# Antibody design against a Planifilum fulgidum proteinase inhibitor

A phenylalanine on a β-strand, with a methionine beside it and charged residues nearby, marked the site on the target, the intracellular proteinase inhibitor of Planifilum fulgidum.

Target sequence: MAFRLTLENVGESPVRLTDQRARLSVGYLKEEQGVWEQELDALAGVTIPPGKSVQATATWRVDVPPGKYMVFLKGLTFSADGKQKLQDVGLGLFFVP

Starting antibody Fv: VH: QVQLVQSGAELKKPGSSVKVSCKASGYNFTKSYMNWVKQAPGQGLEWIGRIDPDTGETHYNQDFKDKATLTVDKSTNTAYMELSSLRSEDTAVYYCARTALLILRDWGQGTLVTVSS VL: DIQMTQSPSTLSASVGDRVTITCKASENVNENLSWYQQKPGKAPKLLIYGADFRATGVPSRFSGSGSGTDFTLTISSLQPDDFATYYCGQGRYQPITFGQGTKVEVK

The two are predicted to dock like this:
Amino acid sequence: MAFRLTLENVGESPVRLTDQRARLSVGYLKEEQGVWEQELDALAGVTIPPGKSVQATATWRVDVPPGKYMVFLKGLTFSADGKQKLQDVGLGLFFVP
Amino acid sequence: QVQLVQSGAELKKPGSSVKVSCKASGYNFTKSYMNWVKQAPGQGLEWIGRIDPDTGETHYNQDFKDKATLTVDKSTNTAYMELSSLRSEDTAVYYCARTALLILRDWGQGTLVTVSS
Amino acid sequence: DIQMTQSPSTLSASVGDRVTITCKASENVNENLSWYQQKPGKAPKLLIYGADFRATGVPSRFSGSGSGTDFTLTISSLQPDDFATYYCGQGRYQPITFGQGTKVEVK
Repeated sequence: MAFRLTLENVGESPVRLTDQRARLSVGYLKEEQGVWEQELDALAGVTIPPGKSVQATATWRVDVPPGKYMVFLKGLTFSADGKQKLQDVGLGLFFVP
Repeated sequence: QVQLVQSGAELKKPGSSVKVSCKASGYNFTKSYMNWVKQAPGQGLEWIGRIDPDTGETHYNQDFKDKATLTVDKSTNTAYMELSSLRSEDTAVYYCARTALLILRDWGQGTLVTVSS
Repeated sequence: DIQMTQSPSTLSASVGDRVTITCKASENVNENLSWYQQKPGKAPKLLIYGADFRATGVPSRFSGSGSGTDFTLTISSLQPDDFATYYCGQGRYQPITFGQGTKVEVK
């Protein structure tokens, strides 16, 4: 399974992602457990100007039971308007056949 | 089996501070965020913020950033919330809650903080 | 911040009734929606997560549905143990936000 993540700066100030690597995480909803995680090197240290985007990709060799799964971004750290922030973001749910 | 055990009820005067503890067991303490939630008497639930126990990094609800301070002690698997400059509207039950998959899965029993002159 | 609006605020019902509680998010939260039950003097208890998954030990009379902005909790046949206050909460974005609650009380 291939993931393509796009982070868009919809604000009016530049967004600087820190050198800490955010992680793309997958969890199994039935068991409430994380099952896979990958650091997103492409996001580390990137500056996103207003109205612009950065992309990151990850590939997961699916090795889990059929069922419903969550994909989410974990530990996204950035600065905007001179302030540092950290956020986790639910990206969606999907089925593994 | 996950358990979150909070410190006992507190009776405080306006202007003072209070530190509520939440001792975690039954999971890897550094692998899940710890959240704090306020419930004023007869009111709903309000998210205060969360802390990453691995790094100590915090994220606060804007309404609480000047009121609450979240810390952890990894050696005792304990999370703390300190409320400063207490006022009567800070009277509430405060819960710790563990994040699993962006869900507040496991909750402590709550700590009543009463602010009265 | 995402505002969560529950309906109704209070619901009077009898044992055996079908109870429906709705929750509307001000923005798309995908299926990152949970339902909690709270009884007086007790912590909230997770009932439903991922919009439609029952947490461990939750009776099958509880079900959730919805995606995006509109969500429903249904109790198919109300039991005496189900008189409580119910909250929805979204987990897609921080700050995590909750509905104002729905109190289900004896008719």

All structures and binding effects here were inferred by computation, not measured. Residues are numbered sequentially along each chain. Each round mutated the incumbent, the best design so far.

## Round 1: heavy R50I

Heavy R50I, in CDR-H2, underperformed the starting design in silico and was dropped. Heavy Arg50 had formed a salt bridge with target Asp88, which isoleucine cannot do. Losing the charge may have mattered, although the mutant could not be placed reliably on the target.

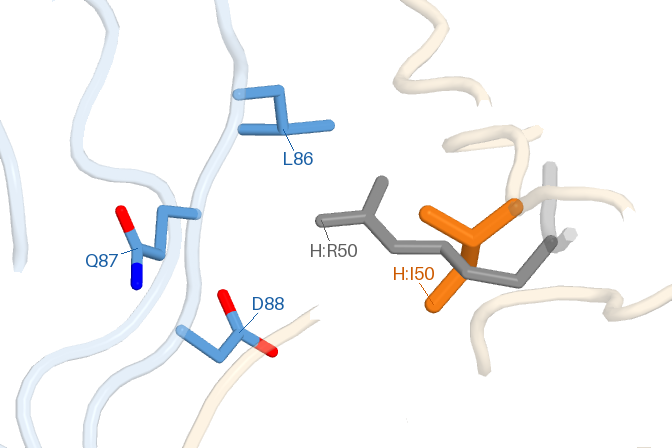
Heavy R50I near target Leu86, Gln87 and Asp88, with the old side chain gray, the new one orange and target residues blue. Dashes in these pictures mark polar contacts in a single prediction; the text goes by what most predictions agree on, which may be fewer bonds.

## Round 2: heavy L102F, light D52Q

Together, heavy L102F and light D52Q underperformed in silico and were discarded. In CDR-H3, heavy Leu102 had rested against target Met70 and Phe72, while light Asp52 in CDR-L2 had paired with target Lys68. Added bulk or the missing charge could have been responsible, but no dependable complex emerged to inspect.

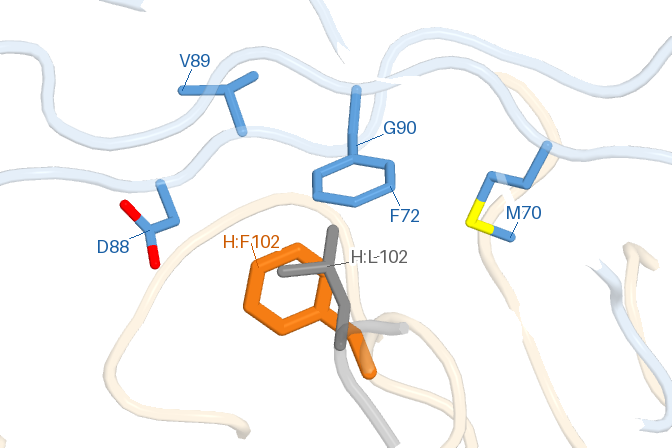
Heavy L102F beside target Met70 and Phe72.

## Round 3: light N32F, Y93L and I96T

Light N32F, Y93L and I96T outperformed the incumbent by a wide margin in silico, and all were carried forward. In CDR-L1, light Asn32 had only grazed target Met70, Gly90 and Leu93. Phenylalanine lay against these and also target Leu91 and Gly92. Glycines leave a strand's backbone exposed, offering a surface that suits a flat ring.

In CDR-L3, light Leu93 kept the tyrosine's contact with target Val89, and light position 96 made no lasting contact either way. Heavy Glu57, Leu101 and Leu102 lost their packing against target Leu86, Leu29 and Met70, respectively. The new ring offered a plausible explanation for the gain, but was not tested alone.

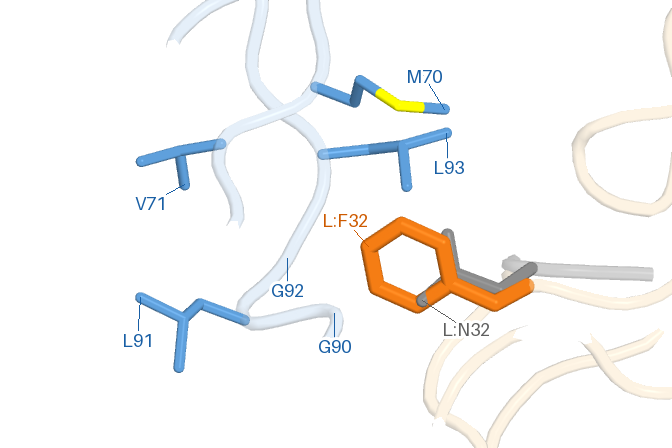
Light N32F with target Met70 and the strand from Gly90 to Leu93.

## Round 4: heavy L102N

With heavy L102N, the design underperformed in silico, so leucine stayed. Both side chains touched target Phe72. Asparagine is similar in size but polar, and its amide was probably a poorer partner for the hydrophobic ring.

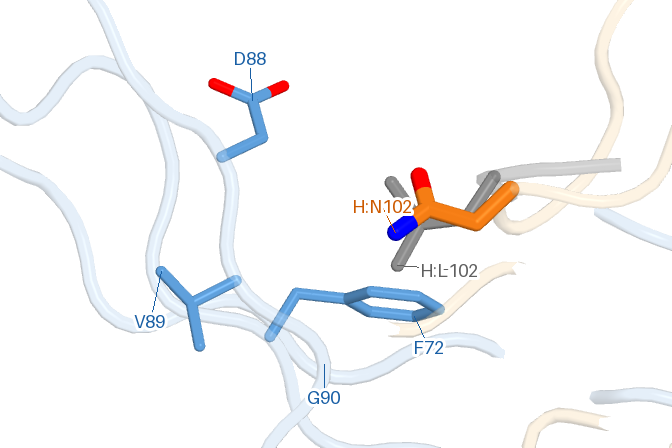
Heavy L102N next to target Phe72.

## Round 5: light R92W

Light R92W, in CDR-L3, underperformed badly in silico and was rejected. Light Arg92 had lain against target Gly90 and hydrogen-bonded to its backbone, partly through its own main chain. The mutant gave no trustworthy structure. A rigid, bulky indole may have been incompatible with that close approach.

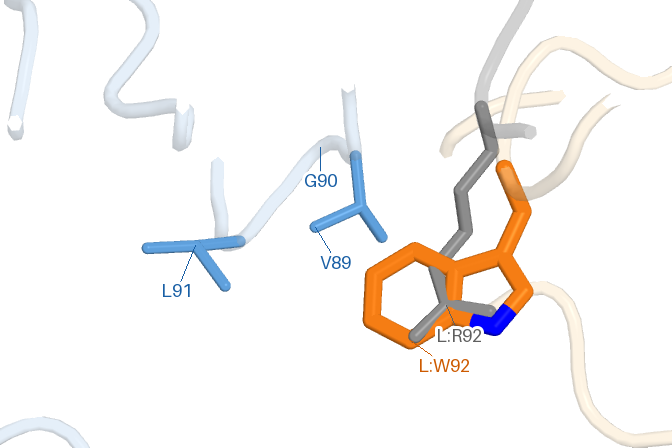
Light R92W alongside target Val89, Gly90 and Leu91.

## Round 6: heavy L101V, light G50Y and R92K

The combination of heavy L101V with light G50Y and R92K greatly underperformed in silico, and the incumbent stood. Heavy Leu101 in CDR-H3 had nestled among target Gly27, Glu32, Gln33, Met70 and Phe72. Light Gly50 in CDR-L2 had skimmed target Lys68 and Leu93, and light Arg92 had held target Gly90.

Valine has less reach, tyrosine needs far more room, and lysine keeps the charge without the guanidinium group. Any of these could have hurt, and the mutant's placement was too uncertain to say which.

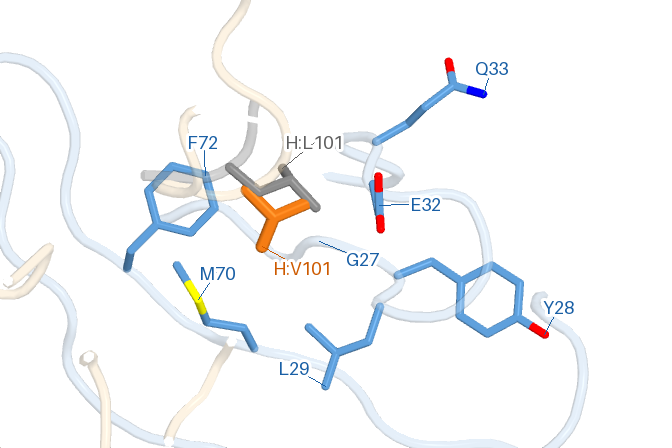
Heavy L101V among target Gly27, Glu32, Gln33, Met70 and Phe72.

## Round 7: heavy A100K and R105Q

Heavy A100K and R105Q, both in CDR-H3, roughly matched the incumbent in silico and were not adopted. Where alanine had scarcely reached target Glu32, heavy Lys100 leaned on it and hydrogen-bonded to its backbone. Heavy Gln105 replaced arginine's packing and salt bridge to that glutamate with a hydrogen bond, and heavy Leu102 regained target Met70. Gains and losses may have cancelled.

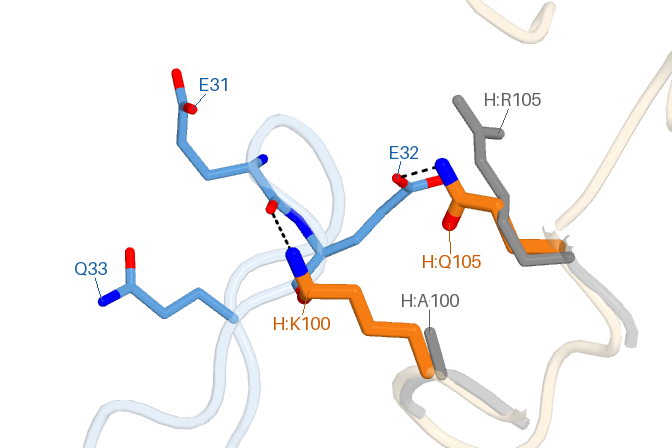
Heavy A100K and R105Q around target Glu31, Glu32 and Gln33.

## Round 8: light F53S

Light F53S, in CDR-L2, made little difference in silico, and phenylalanine was retained. The ring had covered target Leu29 and Lys68, whereas serine made no persistent contact. Meanwhile, heavy Glu57 settled against target Leu86 and heavy Ala100 against target Glu32. Perhaps these compensated, or the ring had contributed little.

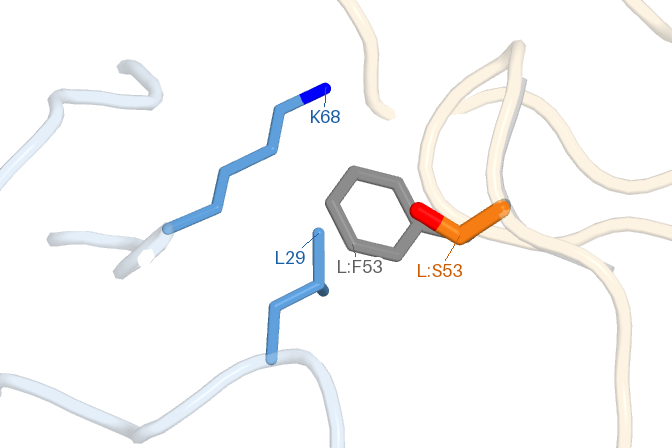
Light F53S near target Leu29 and Lys68.

## Round 9: heavy H59V

Heavy H59V, in CDR-H2, outperformed the incumbent in silico and was kept. Histidine's hydrogen bond to the backbone of target Leu86 gave way to valine packing against that residue, and heavy Glu57 returned to it too. Nonpolar contact with the leucine may have helped in this background.

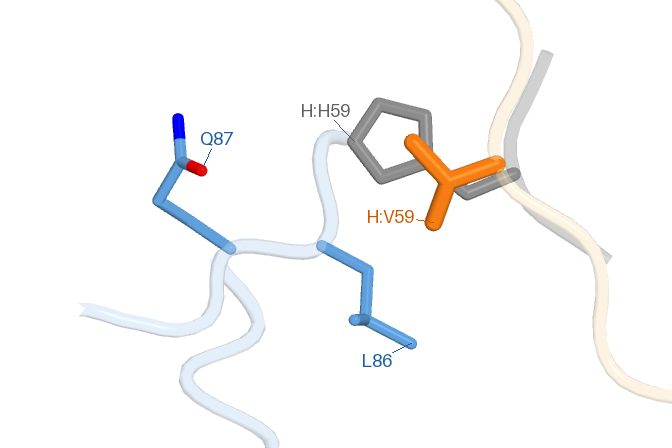
Heavy H59V beside target Leu86 and Gln87.

## Round 10: heavy Y33T and E57I, light R92P

A design carrying heavy Y33T and E57I plus light R92P underperformed severely in silico and was set aside. Heavy Tyr33 in CDR-H1 had touched and hydrogen-bonded to target Asp88, but threonine had no stable contact. Heavy Ile57 in CDR-H2 kept target Leu86 and added target Thr77.

Light Pro92, which lacks a backbone NH, lost the hydrogen bonds to target Gly90 and merely brushed its strand. The heavy Arg50 salt bridge and light Leu93 packing on that strand also vanished. This broad loosening probably outweighed contacts gained with target Met70 and Lys68, though no single mutation could be blamed.

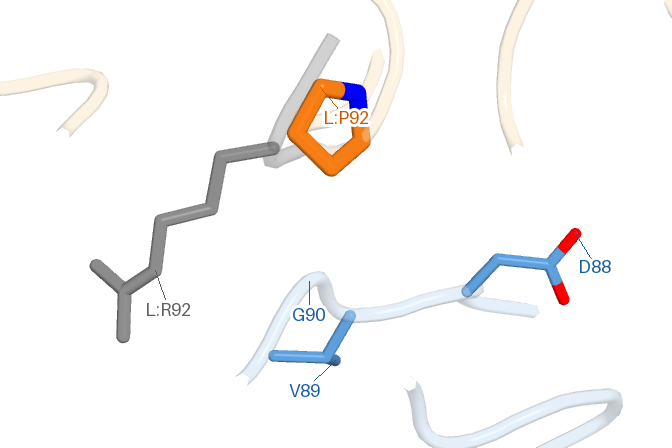
Light R92P along target Asp88, Val89 and Gly90.

## Round 11: heavy Y33Q

Heavy Y33Q came out about level in silico, leaving the incumbent in place. Glutamine gave up tyrosine's packing against target Asp88 but preserved the hydrogen bond. A donor with enough reach seemed to suffice here.

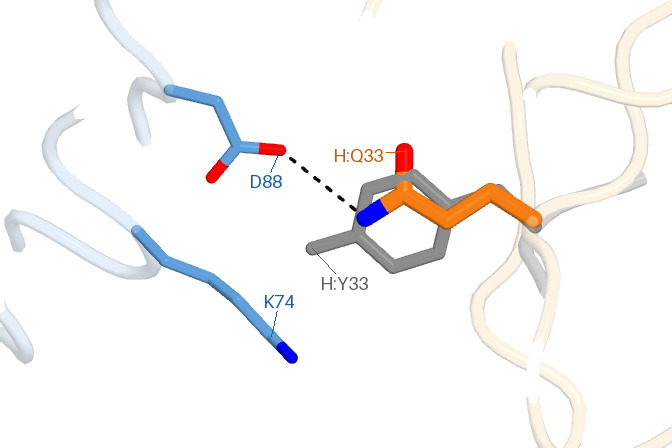
Heavy Y33Q with target Lys74 and Asp88.

## Round 12: heavy I103R, light A55K

Pairing heavy I103R with light A55K gave a design that outperformed the incumbent in silico and replaced it. In CDR-H3, heavy Ile103 had hardly met target Met70, while arginine formed a salt bridge with target Glu32. In CDR-L2, light Ala55 had lacked a regular partner, and lysine just reached the same glutamate.

Extra positive charge around this acid plausibly helped, with each mutation's share unresolved. Light Phe53 also gained contact with target Lys68. The improvement came despite losing heavy Arg50's salt bridge to target Asp88, a light Arg92 hydrogen bond to target Gly90, and light Leu93's packing against target Gln87.

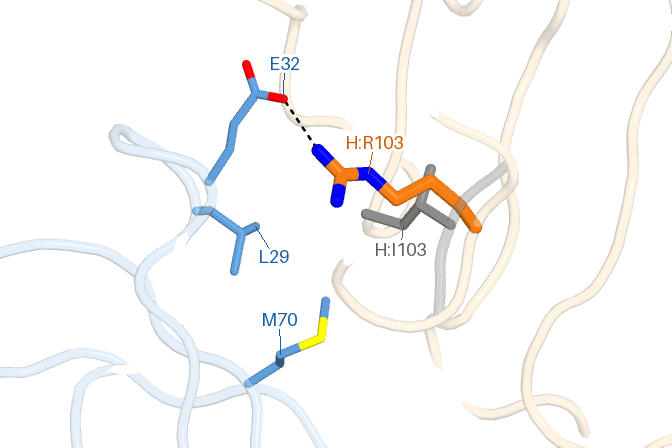
Heavy I103R near target Leu29, Glu32 and Met70.

## Round 13: heavy V59H

The reversion heavy V59H outperformed the incumbent in silico and was carried forward. Valine now made only glancing contact with target Leu86, as did histidine, so local contacts did not explain the reversal of round 9. Farther away, target Lys68 gained a salt bridge from light Glu31 and a backbone hydrogen bond from light Gly50, and light Leu93 recovered target Gln87.

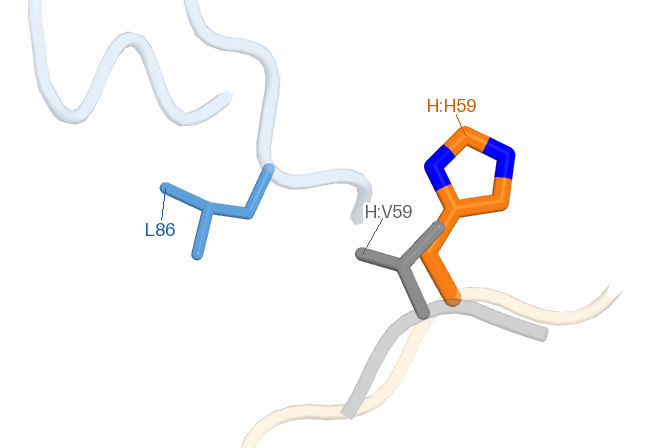
Heavy V59H next to target Leu86.

## Round 14: heavy L101Y

In silico, heavy L101Y underperformed by a large margin, and leucine remained. Tyrosine kept leucine's contacts with target Gly27, Glu32, Met70 and Phe72, added target Gln33 and Gly34, and hydrogen-bonded to the latter's backbone. Heavy Arg50 and Leu102 also recovered contacts. These additions did not account for the result; the larger, more polar ring may have fitted only at a cost.

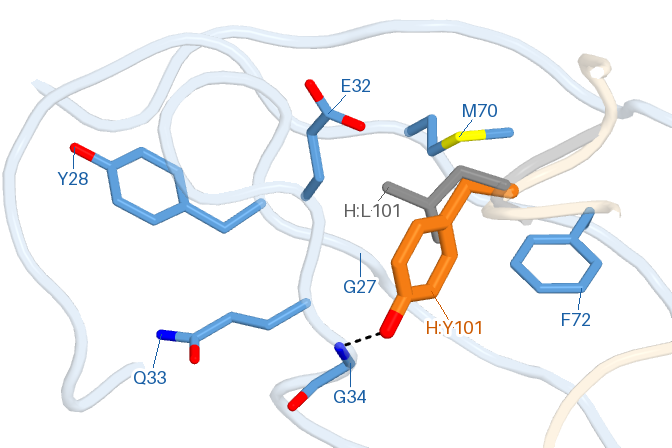
Heavy L101Y among target Gly27, Glu32, Gly34, Met70 and Phe72.

## Round 15: heavy L102I and R103L, light F32L

Heavy L102I and R103L with light F32L underperformed heavily in silico and were discarded. Heavy Ile102 added target Met70 to its contact with target Phe72, but heavy Leu103 lost the salt bridge to target Glu32. Light Leu32 retained target Met70 and Gly90 while uncovering target Leu91 through Leu93.

Among other shifts, light Glu31 lost its salt bridge and heavy Arg50 regained its own. The missing charge and reduced strand coverage were plausible causes, but could not be separated.

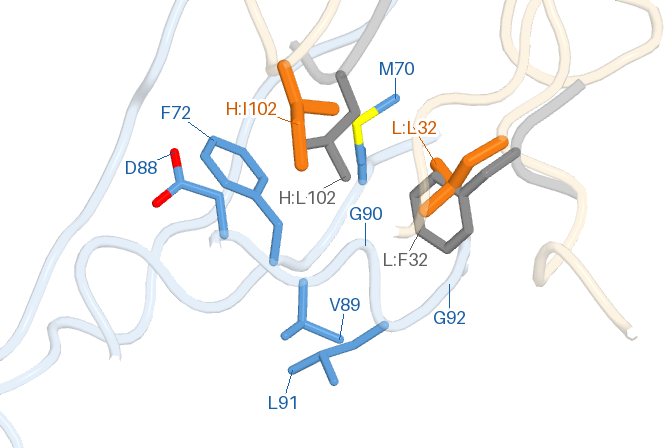
Light F32L and heavy L102I with target Met70, Phe72 and Gly90.

## Round 16: heavy R50K

Heavy R50K performed on a par with the incumbent in silico and was not kept. Arginine had by now been hydrogen-bonding to the backbone of target Leu86, and lysine rested against that residue instead. Light Gln94 gained a hydrogen bond to target Asp88's backbone, while light Leu93 left target Gln87. With round 1, this suggested that a long, basic side chain mattered more than any particular bond.

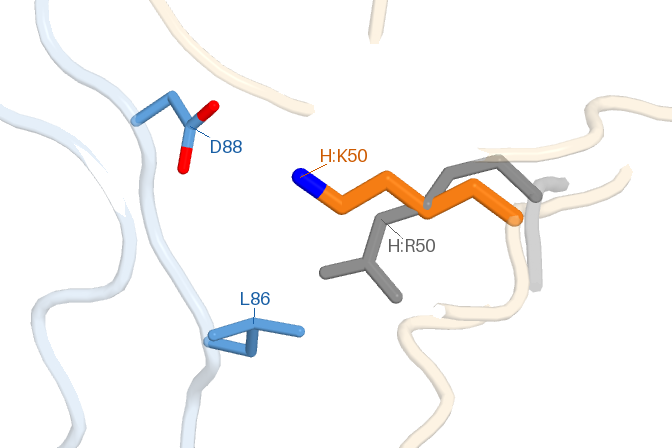
Heavy R50K beside target Leu86 and Asp88.

## Round 17: heavy R103Q

After heavy R103Q, the design underperformed in silico, so arginine stayed. Glutamine lost the salt bridge to target Glu32 and found no lasting substitute. Heavy Glu57 and Leu101 also slipped from target Leu86 and Phe72, respectively, although light Gln94 gained a hydrogen bond. This single mutation supported a role for the arginine's charge in round 12.

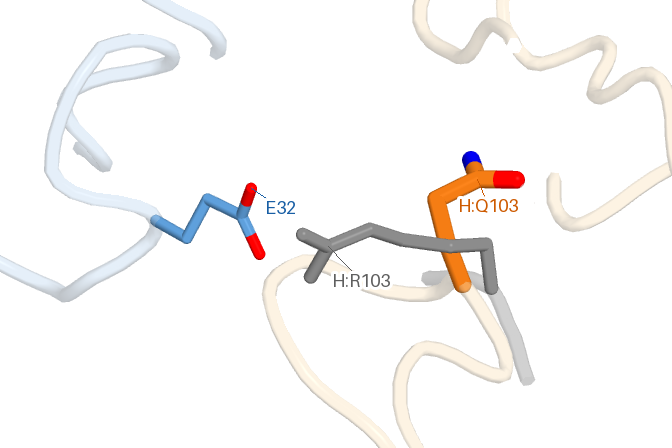
Heavy R103Q near target Glu32.

## The resulting design

The best design came from round 13 and carried heavy I103R with light N32F, A55K, Y93L and I96T. It far outperformed the start in silico, and its interface was predicted with confidence.

Final sequence: VH: QVQLVQSGAELKKPGSSVKVSCKASGYNFTKSYMNWVKQAPGQGLEWIGRIDPDTGETHYNQDFKDKATLTVDKSTNTAYMELSSLRSEDTAVYYCARTALLRLRDWGQGTLVTVSS VL: DIQMTQSPSTLSASVGDRVTITCKASENVNEFLSWYQQKPGKAPKLLIYGADFRKTGVPSRFSGSGSGTDFTLTISSLQPDDFATYYCGQGRLQPTTFGQGTKVEVK

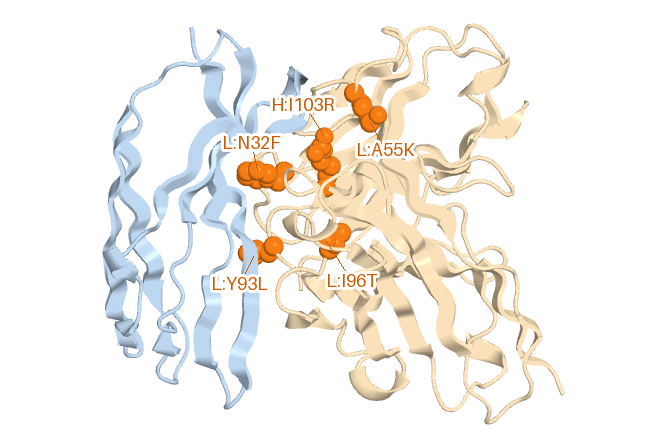
The whole final complex, with the target pale blue, the binder pale orange and side chains that differ from the start as orange spheres.

## What the predictions favored

Around target Met70 and Phe72, the predictions favored leucines at heavy 101 and 102. Along the target strand from Gln87 to Leu93, they favored a design with an aromatic ring at light 32, leucine at light 93, and arginine at light 92 pairing its backbone with target Gly90.

Target Glu32 was best served by positive charge, most clearly heavy Arg103, alongside heavy Arg105. Target Lys68 paired with acidic light Glu31 and Asp52, neither tested alone. Near target Leu86 and Asp88, the models accepted tyrosine or glutamine as a donor at heavy 33, and arginine or lysine at heavy 50. Light 53 tolerated serine, and the preference at heavy 59 depended on its background.

For predicted binding, the substitutions to avoid were tyrosine at heavy 101 and tryptophan at light 92 above all, followed by polar asparagine at heavy 102 and uncharged replacements at heavy 50 or 103.